How does a binder grip a surface that mixes oily side chains with acidic ones? Nonpolar groups favor burial, while a carboxylate gives up its water reluctantly unless it is offered a polar partner. That is the problem at this site on a bacterial DUF6265 family protein, a surface made mostly of strands with some loops.

Here is the target: MQGSWHGEAFGGQIQEVWTPPLGDSMMCAFKLVVNNKVQFYELCQIREENGTLVLRLKHFNGDLKSWETKDETVDFPLVKLEENKVYFDGFTIEKAADDKLNMYVVISEAGKKEEMTFNYTRTID

And here is our starting nanobody: QLQLVESGGGLVQAGGSMRLSCAASRNFPFIYAGWHRQAPGKQRELVAKIIITVTDYADSVKGRFTISRDNTKNTVYLQMNSLKVEDTAVYYCAASQHLRTDSYWGQGTQVTVSS

Backbone model:
Amino acid sequence: MQGSWHGEAFGGQIQEVWTPPLGDSMMCAFKLVVNNKVQFYELCQIREENGTLVLRLKHFNGDLKSWETKDETVDFPLVKLEENKVYFDGFTIEKAADDKLNMYVVISEAGKKEEMTFNYTRTID
Amino acid sequence: QLQLVESGGGLVQAGGSMRLSCAASRNFPFIYAGWHRQAPGKQRELVAKIIITVTDYADSVKGRFTISRDNTKNTVYLQMNSLKVEDTAVYYCAASQHLRTDSYWGQGTQVTVSS
């Protein structure tokens, strides 16, 4: 999933960039833009920890003011690994093709869980 | 601790307008925010929700109510127009910041629509 990716969500455009693995970690930057205005960024990692994987992220406003406090992160521990799918608890990543990447994120809506889907196409620069 | 505080409720005549506000006690960017209401003898029902930028409404309020947010003030609004007596209820704000965090709820604000 290394590389640049783009798609549409929430009536806007999404962009995501993944680095190659290094130091038992991959990092990612995410951006949502609606009406030509950044709604938020995410800084993400997938890290090897204690014999397993964790997806970890923080959210930032367009001016980089963080949502989480300095020591807090949003963590998604590994649940299951398949050839083209990685299941984290509440966050699933699927490589549907070499140029297609899907993400499935569970959010809470007043105590109900809902799944949101993000469909990406590889960006060729 | 984070607190959500509703305001703007009160008494209004049918056909009138009112704006409810739900403010976080500190910086609290929302993934989800929603307005629910509970009339006497009825179950609490979803009125309007916003997920990031996408809004959705109960059929009974479509075209009359608008949910919006001000990211700079960490506040969610419910603009209520063309109010009906049937809109009389206690209105509650709910919000979630993270995937794994249970929603926070406000204490509610009374809206009474008189004929």
């Amino acid at each position: 999933m290394q590389g640049s990716w783009h798609g549409e969500a929430f009536g806007g455009q999404i962009q995501e960039v993944w680095t190659p693995p290094l130091g038992d970690s991959m990092m990612c930057a995410f951006k949502l833009v609606v009406n030509n205005k950044v709604q938020f960024y995410e800084l993400c990692q997938i890290r090897e920890e204690n014999g397993t994987l964790v997806l970890r992220l923080k959210h930032f406003n367009g001016d980089l003011k963080s949502w989480e406090t300095k020591d807090e992160t949003v963590d998604f521990p590994l649940v299951k690994l398949e050839e083209n799918k990685v299941y984290f608890d509440g966050f699933t990543i699927e490589k549907a093709a070499d140029d297609k990447l899907n993400m499935y994120v569970v959010i809470s809506e007043a105590g109900k869980k809902e799944e949101m889907t993000f469909n990406y196409t590889r960006t060729i620069d | 601790q984070l607190q959500l505080v509703e305001s703007g409720g009160g008494l209004v005549q049918a056909g009138g307008s009112m704006r409810l506000s739900c403010a976080a006690s500190r910086n609290f960017p929302f993934i989800y925010a929603g307005w629910h209401r509970q009339a006497p003898g009825k179950q609490r029902e979803l009125v309007a929700k916003i997920i990031i930028t996408v809004t959705d409404y109960a059929d009974s309020v479509k075209g009359r109510f608008t949910i919006s947010r001000d990211n700079t003030k960490n506040t969610v609004y419910l603009q209520m127009n063309s109010l009906k007596v049937e809109d009389t209820a206690v209105y509650y704000c709910a919000a979630s910041q993270h995937l794994r965090t249970d929603s926070y709820w406000g204490q509610g604000t009374q809206v009474t629509v008189s004929s």

Every effect I describe rests on a computer's assessment of a predicted interface, so neither structures nor outcomes are measured. Numbering runs sequentially along each chain, without an antibody scheme. Each variant is made from the best design so far, which I call the parent.

## Threonine 53 to asparagine

We begin in the binder's CDR2, where Thr53 hydrogen-bonds to the backbone of target Phe10 and rests against Val34 and Gln39. Once asparagine is in the sequence, predicted affinity is about unchanged. Asn53 only grazes Val34 and Gln39, while binder His98 picks up target His59. The threonine's hydrogen bond seems dispensable, but we keep the parent.

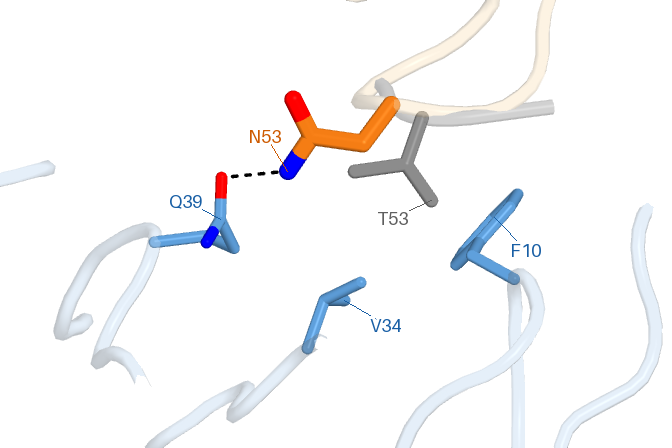
Threonine 53 to asparagine, with the old side chain gray, the new one orange, and target Phe10, Val34 and Gln39 blue. Dashes in these pictures mark polar contacts in a single prediction; some don't hold up in repeat predictions, and the text doesn't count them.

## Serine 103 to tyrosine

In CDR3, Ser103 touches target Ala110 and hydrogen-bonds to its backbone. With tyrosine installed, the nanobody is predicted to be an inferior binder. No reliable placement on the target emerges, so I can only suggest that the ring is too bulky beside this target loop.

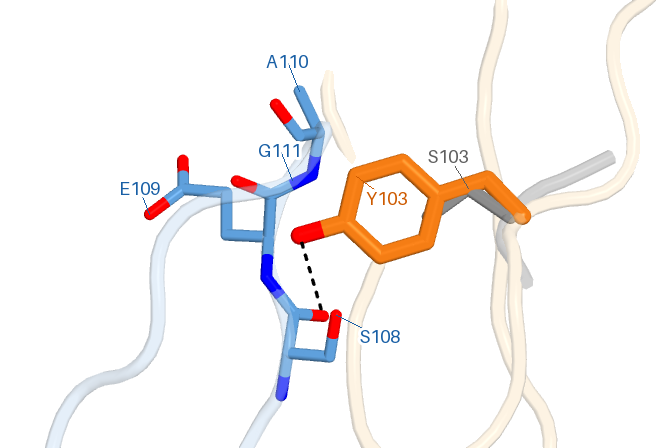
Serine 103 to tyrosine, beside target Ser108, Glu109, Ala110 and Gly111.

## Serine 103 to glutamine

Now the same serine, bonded to target Ala110, becomes a flexible amide. As I read the prediction, glutamine is a loss for binding. The bound arrangement is again uncertain. Both replacements can form hydrogen bonds, so serine's short reach may be what matters.

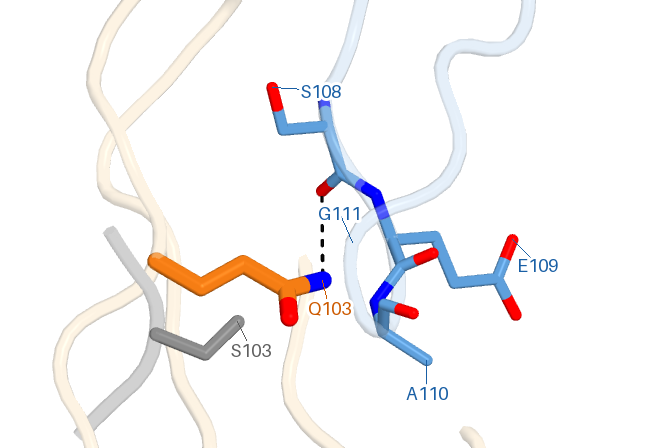
Serine 103 to glutamine, with the target stretch from Ser108 to Gly111.

## Valine 54 to isoleucine

Back in CDR2, Val54 leans on target Phe10. The isoleucine variant, modelled in complex with the target, seems no different as a binder. Ile54 meets the same ring, and its extra carbon apparently finds nothing more to do. Valine stays.

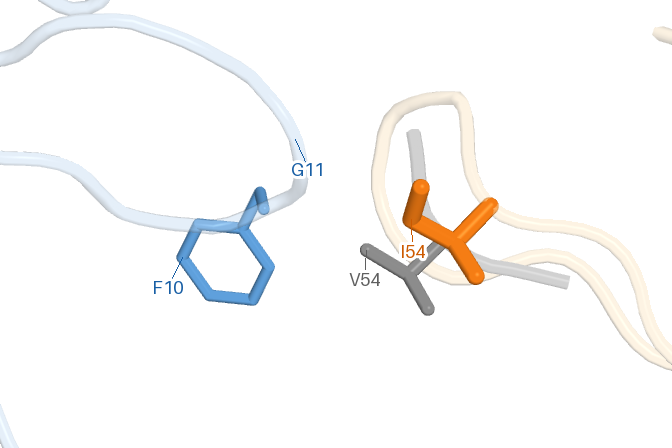
Valine 54 to isoleucine, near target Phe10 and Gly11.

## Lysine 49 to glutamine

Lys49, also in CDR2, forms a salt bridge with target Glu109. Once glutamine takes its place, affinity is expected to be lower. The complex is too uncertain to read contacts from, but losing the positive charge opposite that carboxylate is a plausible cause.

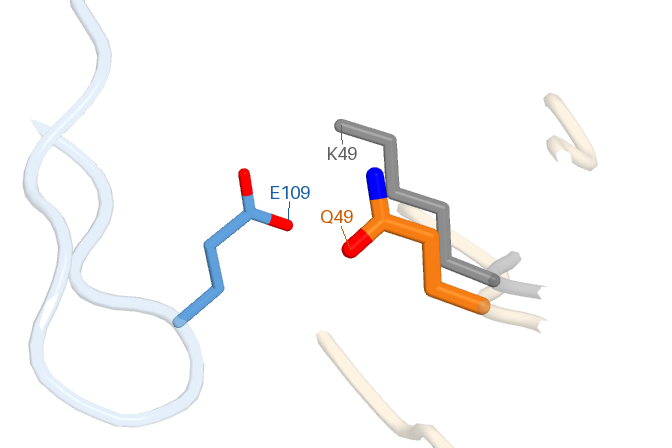
Lysine 49 to glutamine, shown with target Glu109.

## Isoleucine 52 to arginine

The binder's Ile52 sits against Phe10, Leu32 and Phe40 of the target. With arginine installed in this CDR2 position, the design is predicted to bind less well. It settles into no trustworthy pose. I suspect this oily patch cannot repay the cost of stripping water from a charged group.

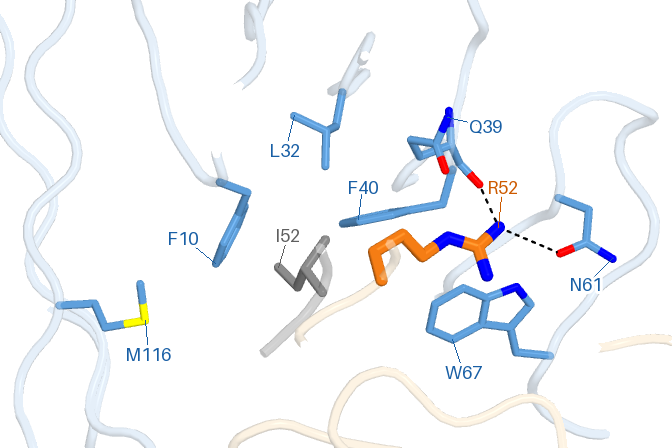
Isoleucine 52 to arginine, among target residues including Phe10, Leu32, Phe40 and Trp67.

## Phenylalanine 30 to leucine

Phe30, in CDR1, has no consistent partner on the target. The way I see it, leucine here is a non-event for predicted binding. Leu30 finds no lasting partner either. Binder Pro29 gains target Asn61, while binder Ile51 leaves target Met116 and binder Ser96 loses its bond to target Ser108. These shifts may cancel or simply matter little, and the parent stands.

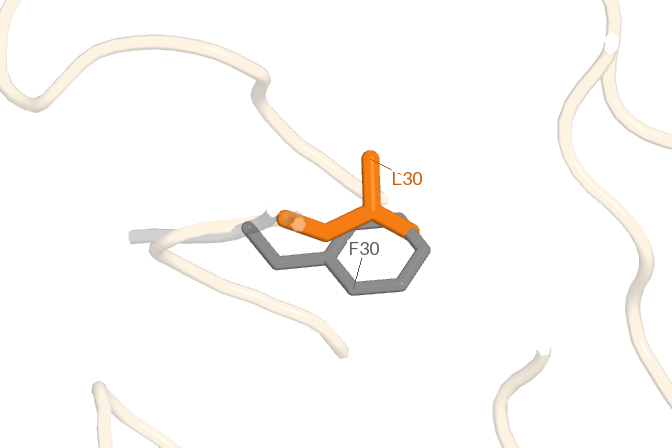
Phenylalanine 30 to leucine, with no target residue close enough to draw.

## Serine 96 to threonine

In the parent's CDR3, Ser96 hydrogen-bonds to the backbone of target Ser108. The threonine variant, modelled on the target, is seemingly a stronger binder, and it becomes the parent.

Thr96 keeps that bond. Binder Arg100 now reaches target Val74, and binder Ser103 bonds to target Ser108. In exchange, binder Ile51 lets go of target Glu109 and Met116, and binder Thr53 of target Gln39. Threonine retains the hydroxyl and adds a branch that restricts backbone motion, so my inference is that it steadies CDR3 against the target.

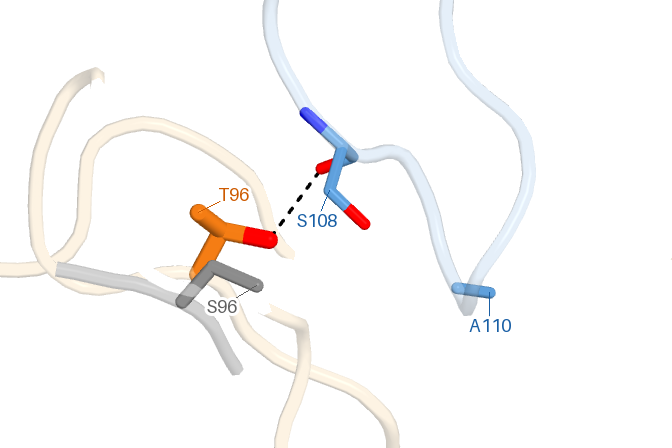
Serine 96 to threonine, beside target Ser108 and Ala110.

## Isoleucine 52 to tyrosine

In this parent, Ile52 contacts target Phe10, Leu32, Gln39 and Phe40. Once tyrosine is in the sequence, computed affinity is lower. Tyr52 keeps all of these but Gln39, and binder Ile31 gains target Ile107. Next door, binder Thr53 trades target Val34 and its bond to Phe10 for contact with Gln39. The larger ring probably disturbs how CDR2 sits.

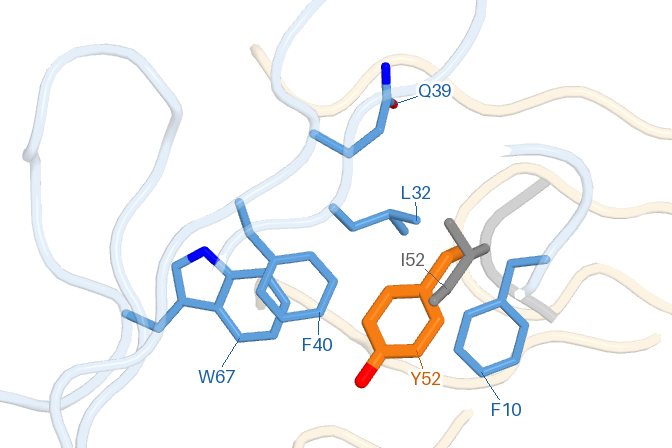
Isoleucine 52 to tyrosine, with target Phe10, Leu32, Gln39, Phe40 and Trp67.

## Tyrosine 32 to tryptophan

Tyr32, in CDR1, lies against target Glu109 and Ala110. With tryptophan installed, we have a poorer binder in the prediction. Trp32 holds the same partners, and binder Ile51 regains target Met116. But binder Ala94 loses target Ala110, and binder Thr53 again swaps target Phe10 and Val34 for Gln39. Perhaps this parent accommodates the bigger ring only by adjusting elsewhere.

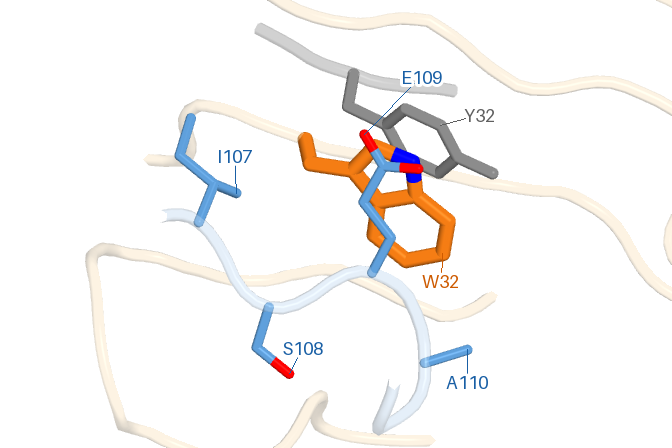
Tyrosine 32 to tryptophan, next to target Ile107, Ser108, Glu109 and Ala110.

## Tyrosine 32 to serine

Next, the ring lying on target Glu109 and Ala110 gives way to a small polar side chain. To my eye, serine is a predicted loss for binding. Ser32 touches Glu109 and bonds to the backbone of target Ser108, but no longer reaches Ala110. Binder His36 bonds to Glu109, while binder Lys49 moves its salt bridge to target Glu114. The new hydrogen bonds apparently cannot replace the ring's broad contact.

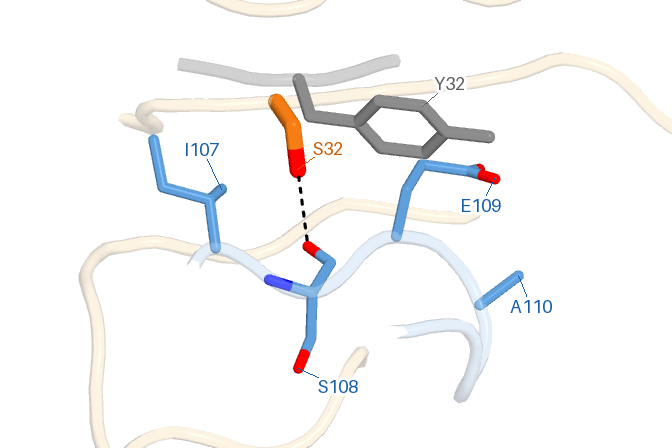
Tyrosine 32 to serine, with the target segment from Ile107 to Ala110.

## Leucine 99 to alanine

Leu99, in CDR3, presses on target Phe76 and Val105. The alanine variant, modelled in the complex, appears to be a stronger binder, and we carry it forward along with Thr96.

Ala99 keeps Phe76 and gives up Val105, while binder Ile31 and Thr96 both gain target Ile107. Removing hydrophobic surface usually costs something, so why the improvement? Possibly leucine acts as a spacer, and trimming it lets the neighboring loops settle onto the target's strand.

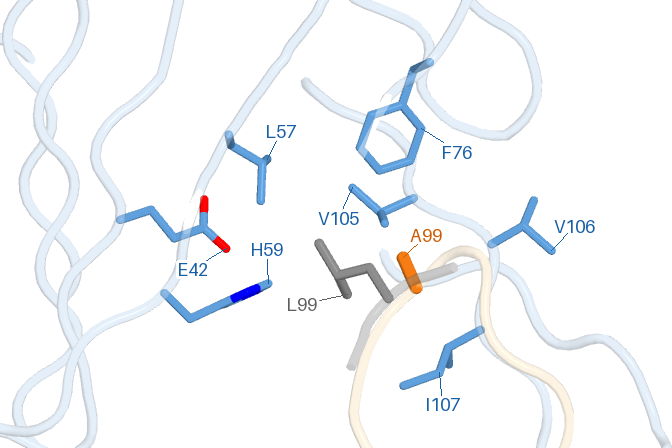
Leucine 99 to alanine, among target residues including Phe76, Val105 and Ile107.

## Tyrosine 32 to lysine

Binder Tyr32 still covers target Glu109 and Ala110, and this mutation puts a positive charge there. Once lysine is in the sequence, predicted affinity is far lower. Lys32 does form salt bridges with target Glu109 and Glu114, and binder Lys49 also pairs with Glu114. However, binder Ala94 and Ser103 lose their packing against Ala110, as does position 32 itself. Salt bridges compete with water, and here they seem poor payment for the lost fit.

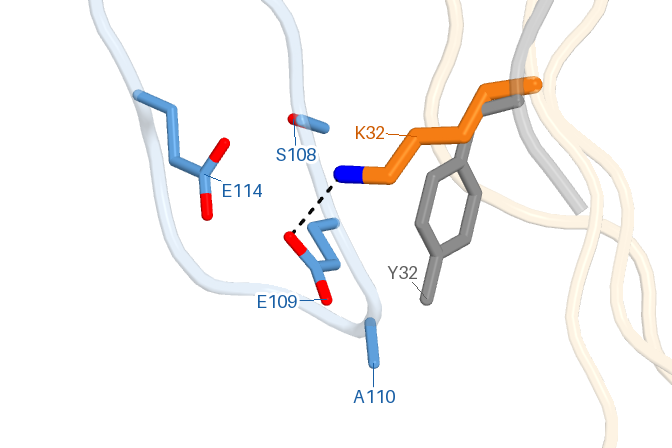
Tyrosine 32 to lysine, near target Ser108, Glu109, Ala110 and Glu114.

## Tyrosine 32 to histidine

What about a smaller, more polar ring in place of the tyrosine on target Glu109 and Ala110? With histidine installed, the design is expected to prove a much inferior binder. His32 leaves both partners for target Ile107, and binder Lys49 loses its bridge to Glu109. Binder Arg26 and Asn27 find polar contacts around target Ser66, Trp67 and Glu72. That suggests CDR1 has rearranged, and that being aromatic is not enough here.

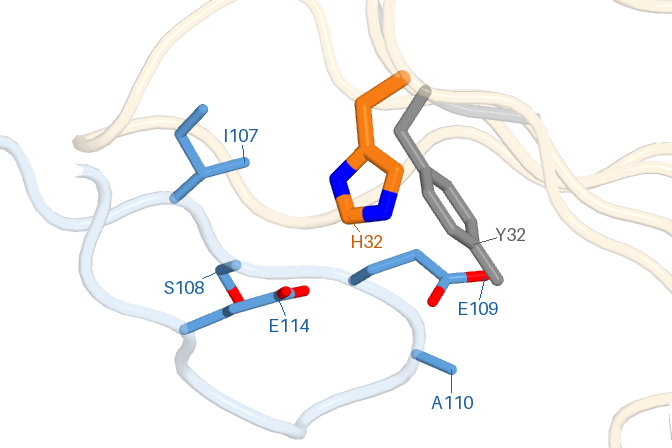
Tyrosine 32 to histidine, with target Ile107 through Ala110, and Glu114.

## Threonine 53 to phenylalanine

In the current parent, Thr53 touches only target Val34. The way I read it, phenylalanine makes no real difference to computed binding. Phe53 spans Val34 and Gln39, and binder Asn71 and His98 bond to target Gln39 and Glu68, respectively. Other contacts lapse, including the bond from binder Ser103 to target Ser108. The position looks tolerant, and threonine remains.

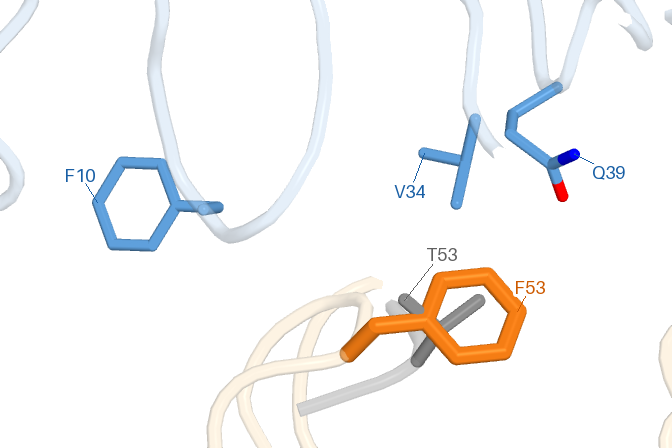
Threonine 53 to phenylalanine, beside target Phe10, Val34 and Gln39.

## Tyrosine 32 to tryptophan, with Ala99

Tryptophan again replaces the tyrosine lying on target Glu109 and Ala110, now in the parent carrying Ala99. This variant, modelled with the target, is seemingly a stronger binder, and it becomes the parent.

Trp32 keeps both partners and adds a hydrogen bond to Glu109, plausibly through its ring NH. Binder Ile31 gains target Met116, although binder Ala94 loses Ala110 and binder Ser103 loses a bond to the backbone of target Gly111. Only position 99 separates this from the earlier tryptophan variant, so the reversal points to coupling between the loops. Perhaps the smaller alanine lets the larger ring seat properly.

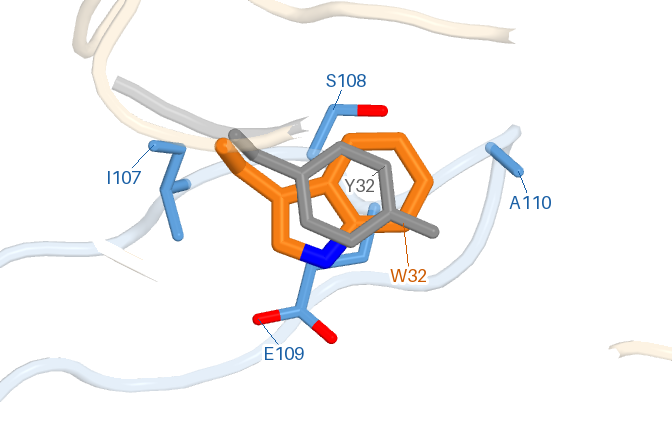
Tyrosine 32 to tryptophan, shown with target Ile107, Ser108, Glu109 and Ala110.

## Proline 29 to alanine

Pro29, in CDR1, rests on target Trp67. Once alanine is in its place, expected affinity is lower. Ala29 still touches Trp67, but binder His98 loses that ring and binder Ile31 loses target Met116. Proline's rigidity may hold the loop in a shape that supports those contacts.

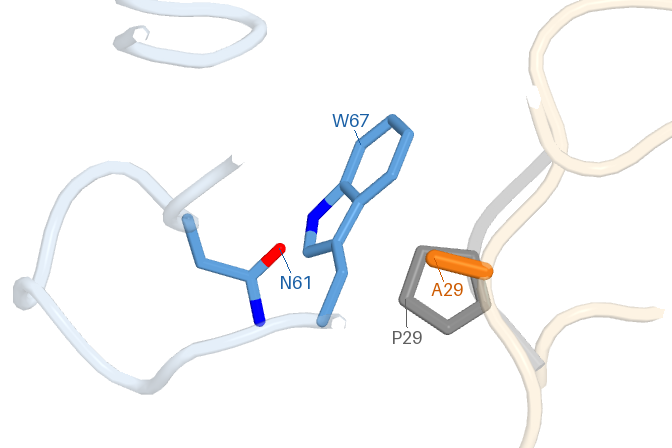
Proline 29 to alanine, near target Asn61 and Trp67.

## Isoleucine 52 to tyrosine, with Trp32 and Ala99

Binder Ile52 now contacts target Phe10, Leu32 and Gln39. With tyrosine installed, the nanobody is predicted to be a far poorer binder. It shifts on the target, and Tyr52 lies against Phe10, Phe40 and Trp67. Despite some new contacts, binder Ile31 loses target Phe40 and Met116, and binder Trp32 loses its bond to target Glu109. The ring seems to find room only by displacing the rest of the interface.

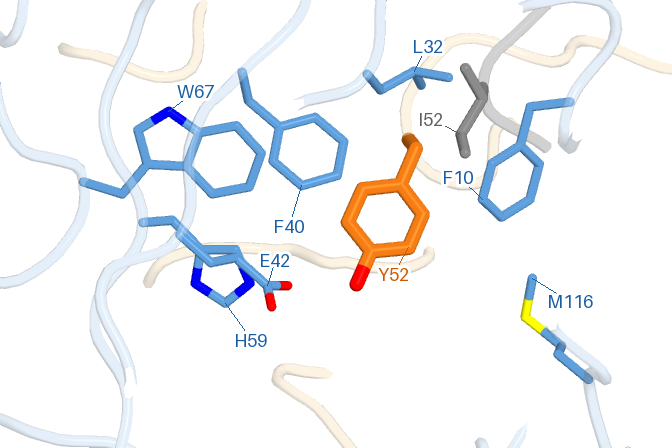
Isoleucine 52 to tyrosine, among target residues including Phe10, Leu32, Phe40 and Trp67.

## The resulting design

The best design combines serine 96 to threonine, leucine 99 to alanine and tyrosine 32 to tryptophan. Its interface is modelled with confidence, and it is predicted to bind far better than the start.

Here is its sequence: QLQLVESGGGLVQAGGSMRLSCAASRNFPFIWAGWHRQAPGKQRELVAKIIITVTDYADSVKGRFTISRDNTKNTVYLQMNSLKVEDTAVYYCAATQHARTDSYWGQGTQVTVSS

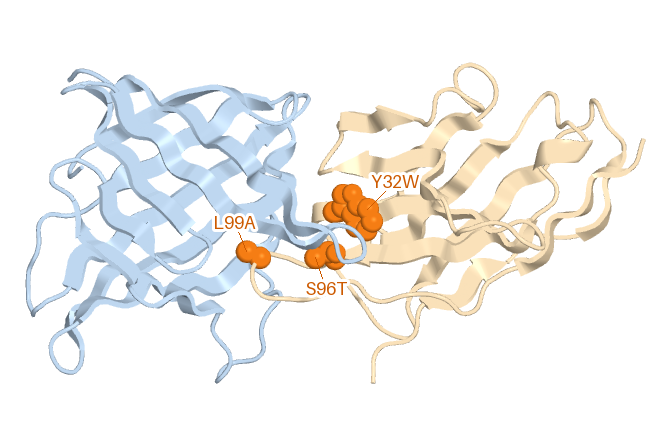
The whole final complex, with the target pale blue, the binder pale orange, and the mutated side chains Trp32, Thr96 and Ala99 as orange spheres.

So what does this target want? Around its Glu109 and Ala110, the predictions favor a broad aromatic ring at binder position 32, with tryptophan preferred to tyrosine only once Ala99 is present. They also favor a positive Lys49, and small hydroxyl side chains, Thr96 and Ser103, to meet the target's backbone.

On the nonpolar surfaces, they favor a branched aliphatic Ile52 against target Phe10 and Leu32, a rigid Pro29 against target Trp67, and a small Ala99 against target Phe76. Binder Ile31 adds hydrophobic contact, and binder His98 and Arg100 pair with target Glu68 and Asp89, though no variant tests those positions.

Binder positions 30, 53 and 54 accept the mutations tried without predicted benefit. What the predictions advise against is arginine or tyrosine at 52, longer side chains at 103, removing the charge at 49 or the proline at 29, and trading the large ring at 32 for serine, histidine or lysine, even when new polar contacts come with the trade.